User: A tryptophan, next to a proline and a cysteine, marks the site on this target, a UPF0033 domain-containing protein from Nitrososphaerota.

The target sequence is: MKIDLSKQSNIKTLDLKGQICPWPVIFTMKELQKMNDGDILKVTIDHLPSTLNIPAAASKEGNEVVSSTEIGDGVFQIEIKHNII

The starting design, a 70-residue helical minibinder, is: SAYYALRLFREYGIDFEREVRRVEEGASYLEIYDFLLERTGREEAAAIMIFFAFQYADARAAGRLPELFQ

Structure prediction before any mutation:
Amino acid sequence: MKIDLSKQSNIKTLDLKGQICPWPVIFTMKELQKMNDGDILKVTIDHLPSTLNIPAAASKEGNEVVSSTEIGDGVFQIEIKHNII
Amino acid sequence: SAYYALRLFREYGIDFEREVRRVEEGASYLEIYDFLLERTGREEAAAIMIFFAFQYADARAAGRLPELFQ
């Protein structure tokens, strides 16, 4: 049995400012598909509906939405932990 | 809008309720997107259709379908 207690989650960023429905969800899910279990994706958007639609799609597939915060005037960052189970 | 997405399903002869059930049965977002892209040949149409199918499935599970059509 191999114990990998030292493995750190990688943090990746995805800048989707300027993208509108329905593309932010698709690009986010495509990026998550490339990631390892436990990796963190930080998605930046400026399209308000994506603040609901990205979390809904990601969590339905078992990912953990860690945060969704406004980081600027009309700009949001959604933090998603990728879970492969 | 919801009505535009439903028109796309009708236009391409794709069973909307069947796709919603695939979502409810656990098919992945990209799996259904790729299917819709294959059938329509249009990335924009496939993206709009899958977006609404997931919204609809979520609304149905929560008992909130009427809110989706507001």

Advisor: All the structures and binding effects here come from computation, not measurement, and may be mistaken.

User: Binder E25, in helix 2, and R60, in helix 4, have no lasting contact with the target. Is E25N+R60K a gain-of-affinity change?

Advisor: No, it reduces predicted affinity, so the starting design remains the current lead. The variant has no reliable placement on the target, which the contacts don't explain.

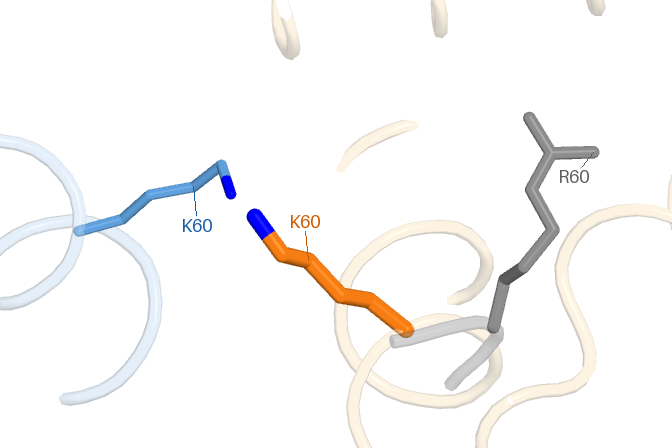
Binder R60K near target K60, overlaid on the earlier pose, with the old side chain gray, the new one orange and the target blue. The close-ups each come from a single predicted structure, whose polar contacts are dashed; the text follows the consensus of the predictions, so the two can differ.

User: Binder Y33, in helix 3, rests on target I26, while binder Q55 has no steady partner. Would Y33M+Q55L leave it binding any differently from the current lead?

Advisor: Yes, more weakly in the prediction, with an uncertain binding position. Flexible methionine may cover I26 less well than a flat ring, though Q55L could also contribute.

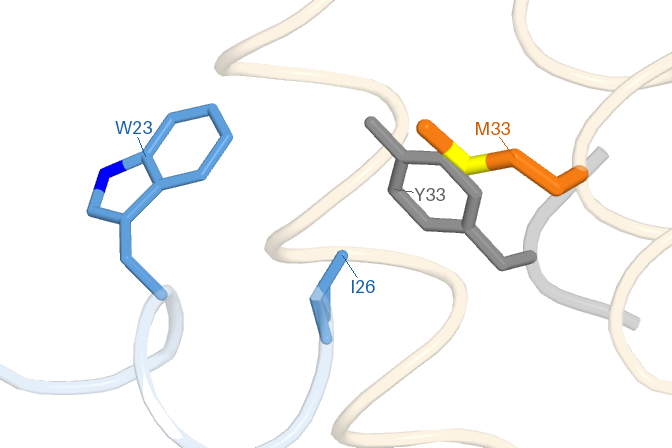
Binder Y33M beside target W23 and I26.

User: Binder V23 touches target K60, and binder L30 lies against target M29, K30 and Q33. Does V23E+L30F make this a weaker binder?

Advisor: Yes, it is predicted to be weaker, and no clear bound arrangement emerges. Glutamate could in principle pair with the lysine, but any such benefit fails to show alongside the bulkier residue at 30.

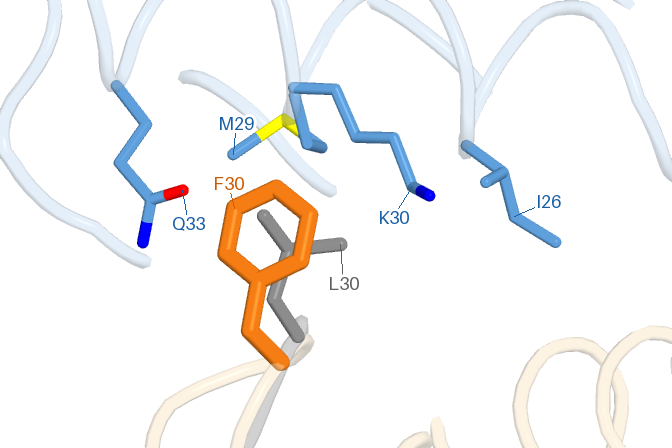
Binder L30F overlaid on the earlier pose, with target I26, M29, K30 and Q33.

User: Binder Y33 meets target I26, and binder I48, in helix 4, meets target P22. What consequence does Y33W+I48F have for binding?

Advisor: Modelled binding becomes weaker, and the docking is doubtful. Enlarging both side chains at once may crowd the interface.

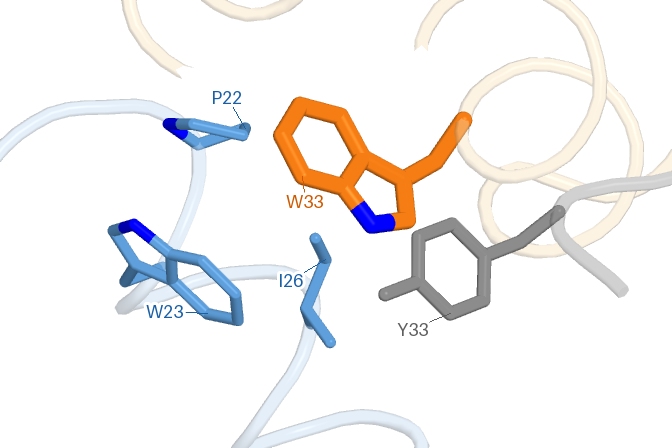
Binder Y33W with target P22, W23 and I26.

User: Binder Y29 contacts target V25, M29 and A57 and has a backbone hydrogen bond to E61. Binder F54 leans on target K60. Would you expect Y29F+F54D to help engagement?

Advisor: No, it is expected to hinder it, leaving no dependable pose. Aspartate offers the lysine an opposite charge but removes a broad nonpolar surface. That, or the lost tyrosine hydroxyl, may be the cost.

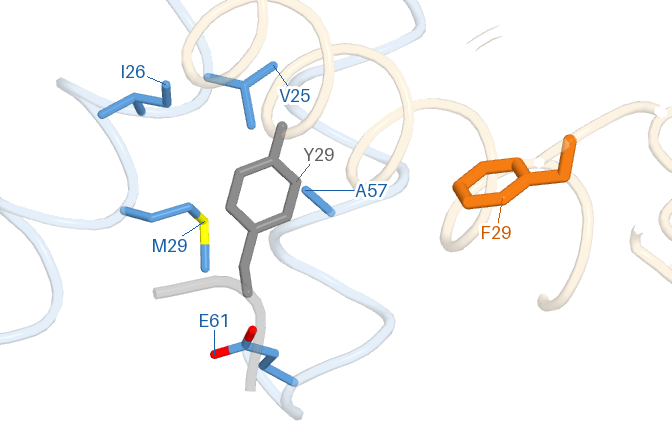
Binder Y29F superimposed on the earlier pose, among target V25, I26, M29, A57 and E61.

User: Binder A47 sits against target P22 and W23, binder F51 against target C21, P22 and N53, and binder F54 against target K60. Does A47Y+F51M+F54D make this a better binder?

Advisor: No, a worse one by prediction, with its placement unresolved. Tyrosine may be too large for the alanine's space, and helix 4 also gives up its existing contact rings.

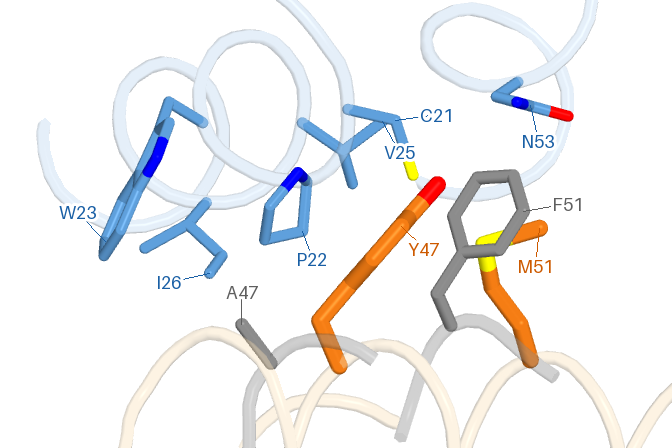
Binder A47Y+F51M facing target C21, P22, W23 and N53.

User: Binder V23 contacts target K60, binder E43 grazes target W23, and binder D58 just reaches target A56 and K60. Is V23D+E43W+D58K a gain-of-affinity change?

Advisor: No, computed affinity falls, and the complex is poorly defined. D58K puts a positive charge near target K60, so repulsion is plausible, although the substitutions can't be separated.

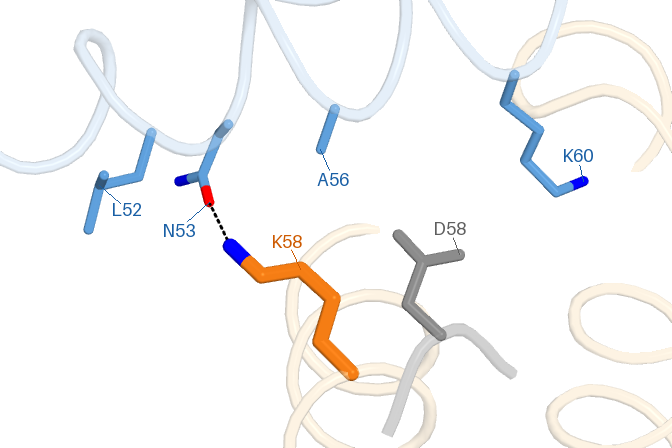
Binder D58K near target L52, N53, A56 and K60.

User: Binder S28, in the loop before helix 3, brushes target E61. Binder E17 and A53 have no steady target partners. Would E17D+S28K+A53L bind any differently?

Advisor: Yes, it is predicted to bind more strongly and becomes the current lead. Binder K28 now lies against target E61, while binder Y29 loses its contact with target A57. Binder D17 and L53 remain off the interface. Lysine's reach and positive charge plausibly suit the glutamate, but the other substitutions may share the credit.

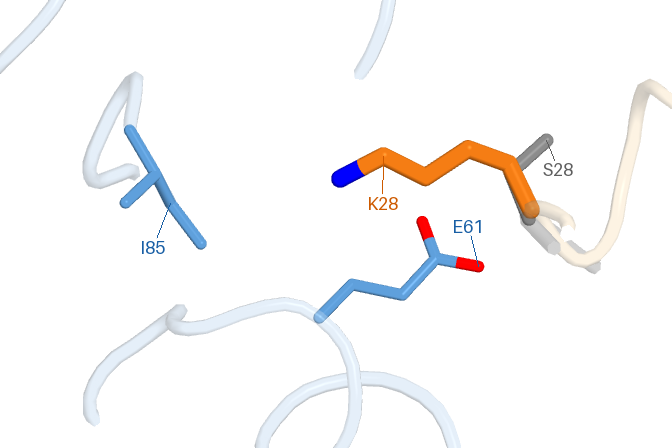
Binder S28K with target E61 and I85.

User: In this lead, binder K28 meets target E61 and binder A47 meets target W23. Does K28S+A47G make it a weaker binder?

Advisor: Yes, far weaker in the prediction, with no trustworthy placement. Serine gives up the lysine's reach and charge, while glycine may leave a gap or loosen helix 4.

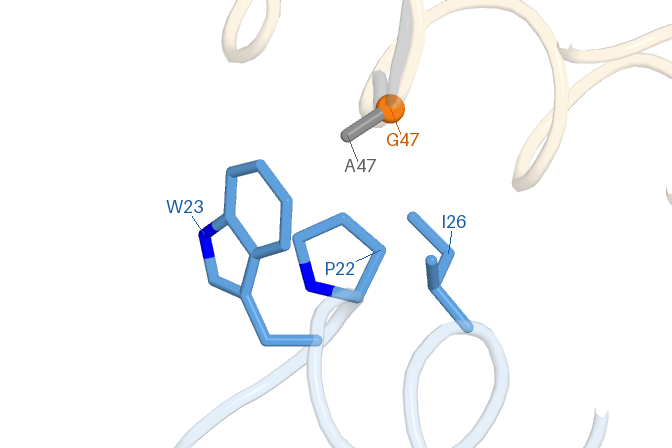
Binder A47G overlaid on the earlier pose, beside target P22, W23 and I26.

User: Binder A47 rests on target W23, and binder I48 now only skims target P22. What consequence does A47G+I48F have?

Advisor: Predicted binding becomes much stronger, making this the current lead. Binder F48 covers target C21 and P22, and binder G47 lightly touches target P22 and I26. Binder E43 and E44 both settle against target W23, while binder Y29 loses target I26 and binder F51 loses target P22.

Aromatic rings stack well on proline, and removing the neighboring methyl group may give this ring room to do so. Each substitution also appears in an earlier losing variant, which suggests that their value depends on what surrounds them.

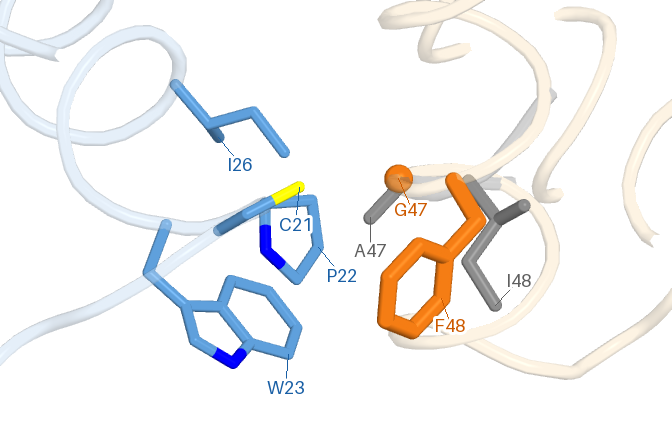
Binder A47G+I48F with target C21, P22, W23 and I26.

User: Binder Y33 still contacts target I26, and binder D58 now forms a salt bridge with target K60. Would you expect Y33M+D58E to help engagement?

Advisor: No, it is expected to hinder it severely, and the bound position becomes uncertain. Glutamate keeps the charge, so its extra length or the missing ring at 33 may be responsible.

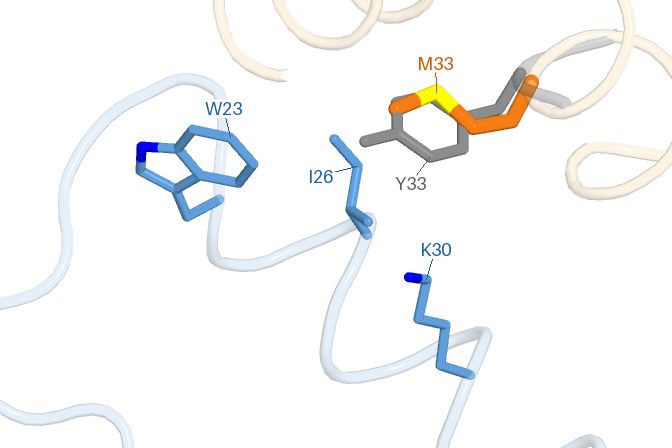
Binder Y33M superimposed on the earlier pose, near target W23, I26 and K30.

User: Binder K28 touches target E61, and binder L30 nestles among target M29, K30 and Q33. Does K28R+L30F make this a better binder?

Advisor: No, a worse one as modelled. Binder R28 reaches target I85 as well as E61, and F30 keeps the leucine's partners. Binder Y29 gains packing with target E61, binder E43 a salt bridge with target K30, and binder E44 a contact with target P22. Binder F51, however, leaves target C21. The contacts don't readily explain the decline, and touching more of the target need not mean fitting it better.

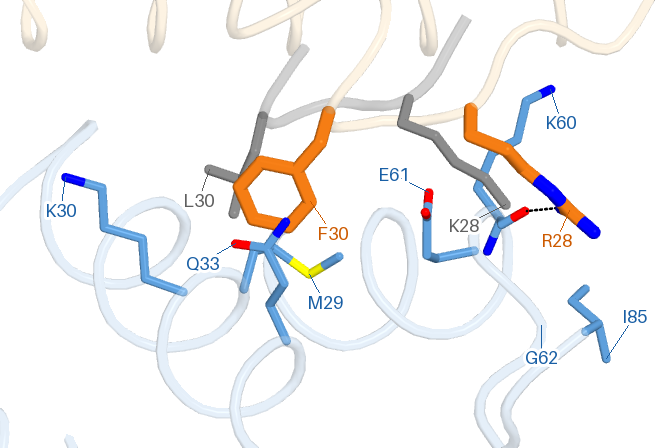
Binder K28R+L30F with target M29, K30, Q33, E61 and I85.

User: Binder E44 lies on target W23, binder F48 covers target C21 and P22, and binder L53 has no steady target contact. Is E44V+F48I+L53A a gain-of-affinity change?

Advisor: No, predicted affinity drops sharply, with no convincing pose. Removing the ring while keeping G47 may leave a hollow over target P22. Valine is also a poor helix former, and L53A could alter the binder's own packing.

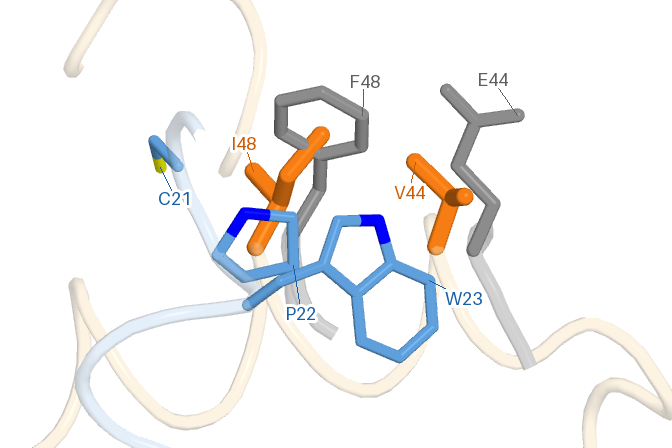
Binder E44V+F48I beside target C21, P22 and W23.

User: Binder G47 grazes target P22 and I26, binder F48 contacts target C21 and P22, and binder F51 contacts target C21 and N53. Would G47A+F48P+F51H bind any differently?

Advisor: Yes, more weakly by prediction. Binder A47 meets target P22 and W23, and binder H51 meets target C21 and P22, but binder P48 hardly reaches P22. Binder Y29 regains target I26, while binder E44 loses target W23. Proline removes the aromatic face and tends to distort helices, making it a plausible contributor.

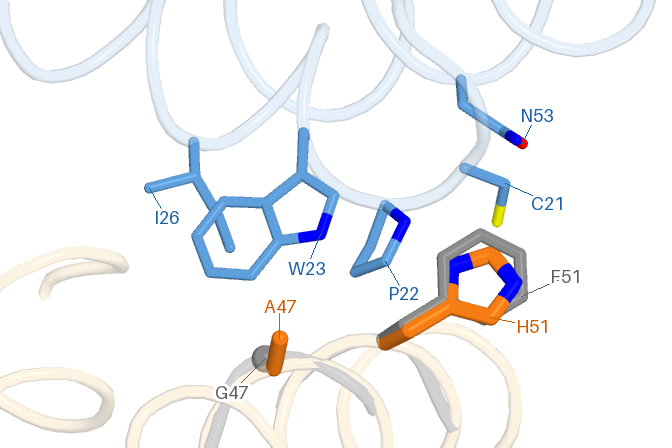
Binder G47A+F51H with target C21, P22, W23, I26 and N53.

User: Binder K28 leans on target E61, and binder E43 on target W23. Does K28D+E43M make this a weaker binder?

Advisor: Yes, computed binding is much weaker, and the binder can't be placed reliably. Aspartate probably repels target E61, though losing the glutamate at 43 may matter too.

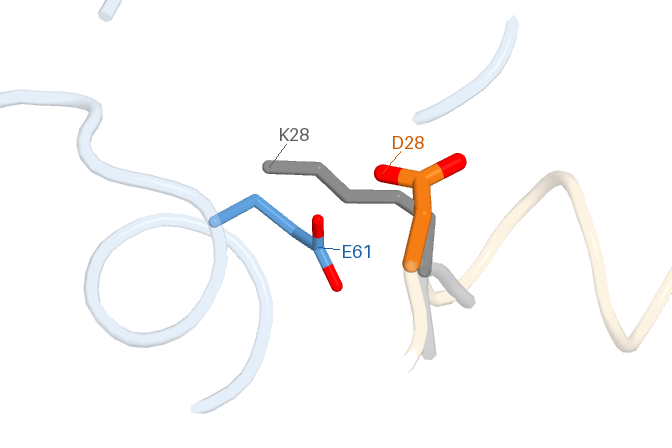
Binder K28D beside target E61.

User: Binder Y33 sits on target I26, binder Q55 brushes target N53, and binder D58 pairs with target K60. What consequence does Y33M+Q55E+D58Q have?

Advisor: Modelled binding becomes far weaker, without a well-defined complex. Neutral glutamine can't preserve the salt bridge, and the ring at 33 is gone again. Methionine there keeps appearing in losing variants, but never alone.

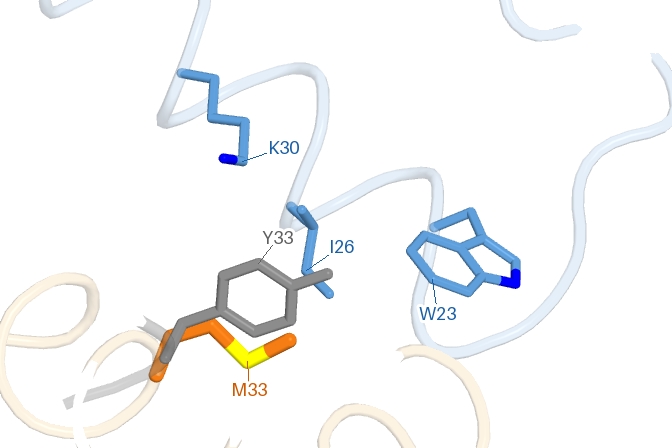
Binder Y33M with target W23, I26 and K30.

User: Binder L30 contacts target M29, K30 and Q33, binder Y33 contacts target I26, and binder E44 contacts target W23. Would you expect L30V+Y33F+E44L to help engagement?

Advisor: No, it is predicted to hinder it greatly. Binder V30 keeps the same partners and F33 spreads across target P22, W23 and I26. Yet binder L44 only grazes target C21, and binder F48 comes away from target C21 and P22. The substitutions may shift helix 4 enough to unseat that ring.

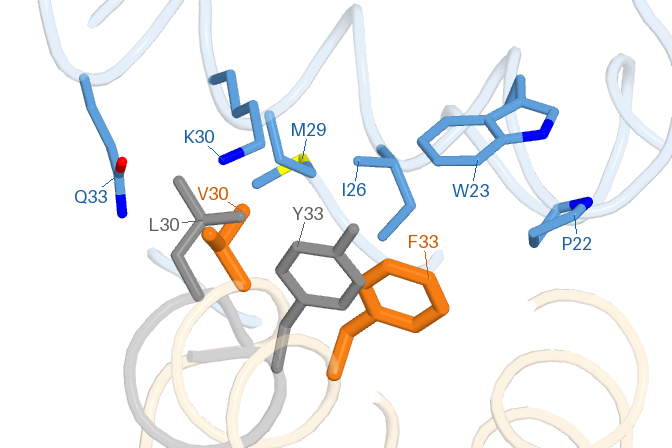
Binder L30V+Y33F facing target P22, W23, I26, M29, K30 and Q33.

User: Binder K28 meets target E61. In the current lead, binder Y29 touches target V25, M29 and A57, with a backbone hydrogen bond to E61. Does K28Y+Y29H make this a better binder?

Advisor: No, a far worse one in the prediction, with its docking in doubt. The likely costs are a lost positive charge near the glutamate and a smaller, more polar ring against a nonpolar patch.

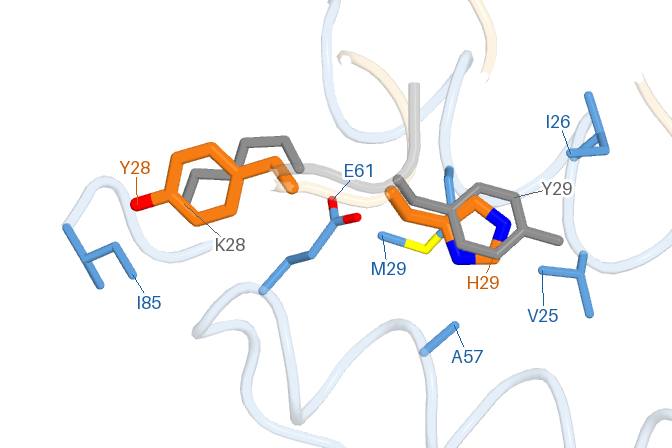
Binder K28Y+Y29H with target V25, I26, M29, A57, E61 and I85.

User: Binder I50 and A57, both in helix 4, make no lasting target contact. Is I50A+A57V a gain-of-affinity change?

Advisor: Yes, predicted affinity improves, and this becomes the current lead. Neither new residue has a steady target partner, so the contacts don't explain the gain. A change in how the binder's helices fit together is one possibility.

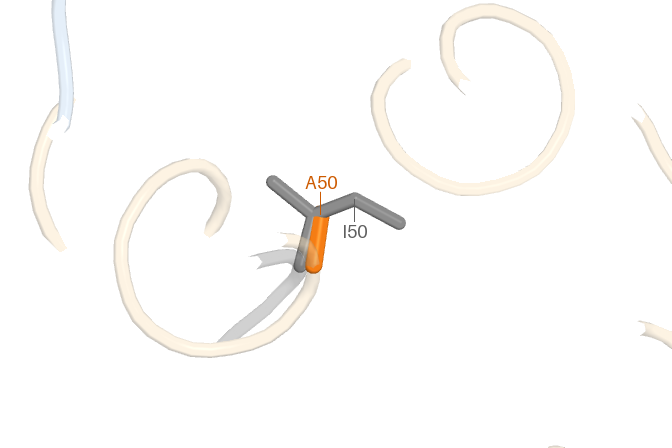
Binder I50A, with no target residue close enough to draw.

User: Which design comes out best overall?

Advisor: The one carrying E17D+S28K+A47G+I48F+I50A+A53L+A57V, which is predicted to bind far better than the starting design and has a confidently modelled interface.

Its sequence is: SAYYALRLFREYGIDFDREVRRVEEGAKYLEIYDFLLERTGREEAAGFMAFFLFQYVDARAAGRLPELFQ

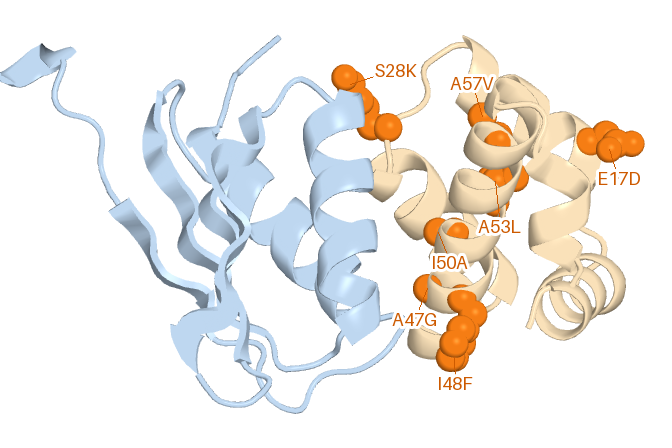
The whole final complex, with the target pale blue, the binder pale orange and side chains that differ from the start as orange spheres.

User: What does this target want from a binder?

Advisor: Along binder helix 4, the predictions favor an aromatic F48 over target C21 and P22, together with a tiny glycine at 47. Binder E43 and E44 lie against target W23, and the ring of binder F51 meets target C21 and N53. Target K60 takes both aromatic packing from binder F54 and a salt bridge from the short, acidic D58.

In the binder's loop and helix 3, they favor a positive K28 beside target E61, and Y29 on target V25 with its backbone hydrogen bond to E61. A medium-sized leucine at binder position 30 suits target M29, K30 and Q33, and a tyrosine at 33 suits target I26. Binder positions away from the interface, such as 50 and 57, can matter too.

Because the substitutions all come in groups, preferences at single positions remain inferences. With that limit, the predictions argue against placing like charges beside target E61 or K60, stripping rings from the interface, putting proline in helix 4, and adding bulk without making room for it.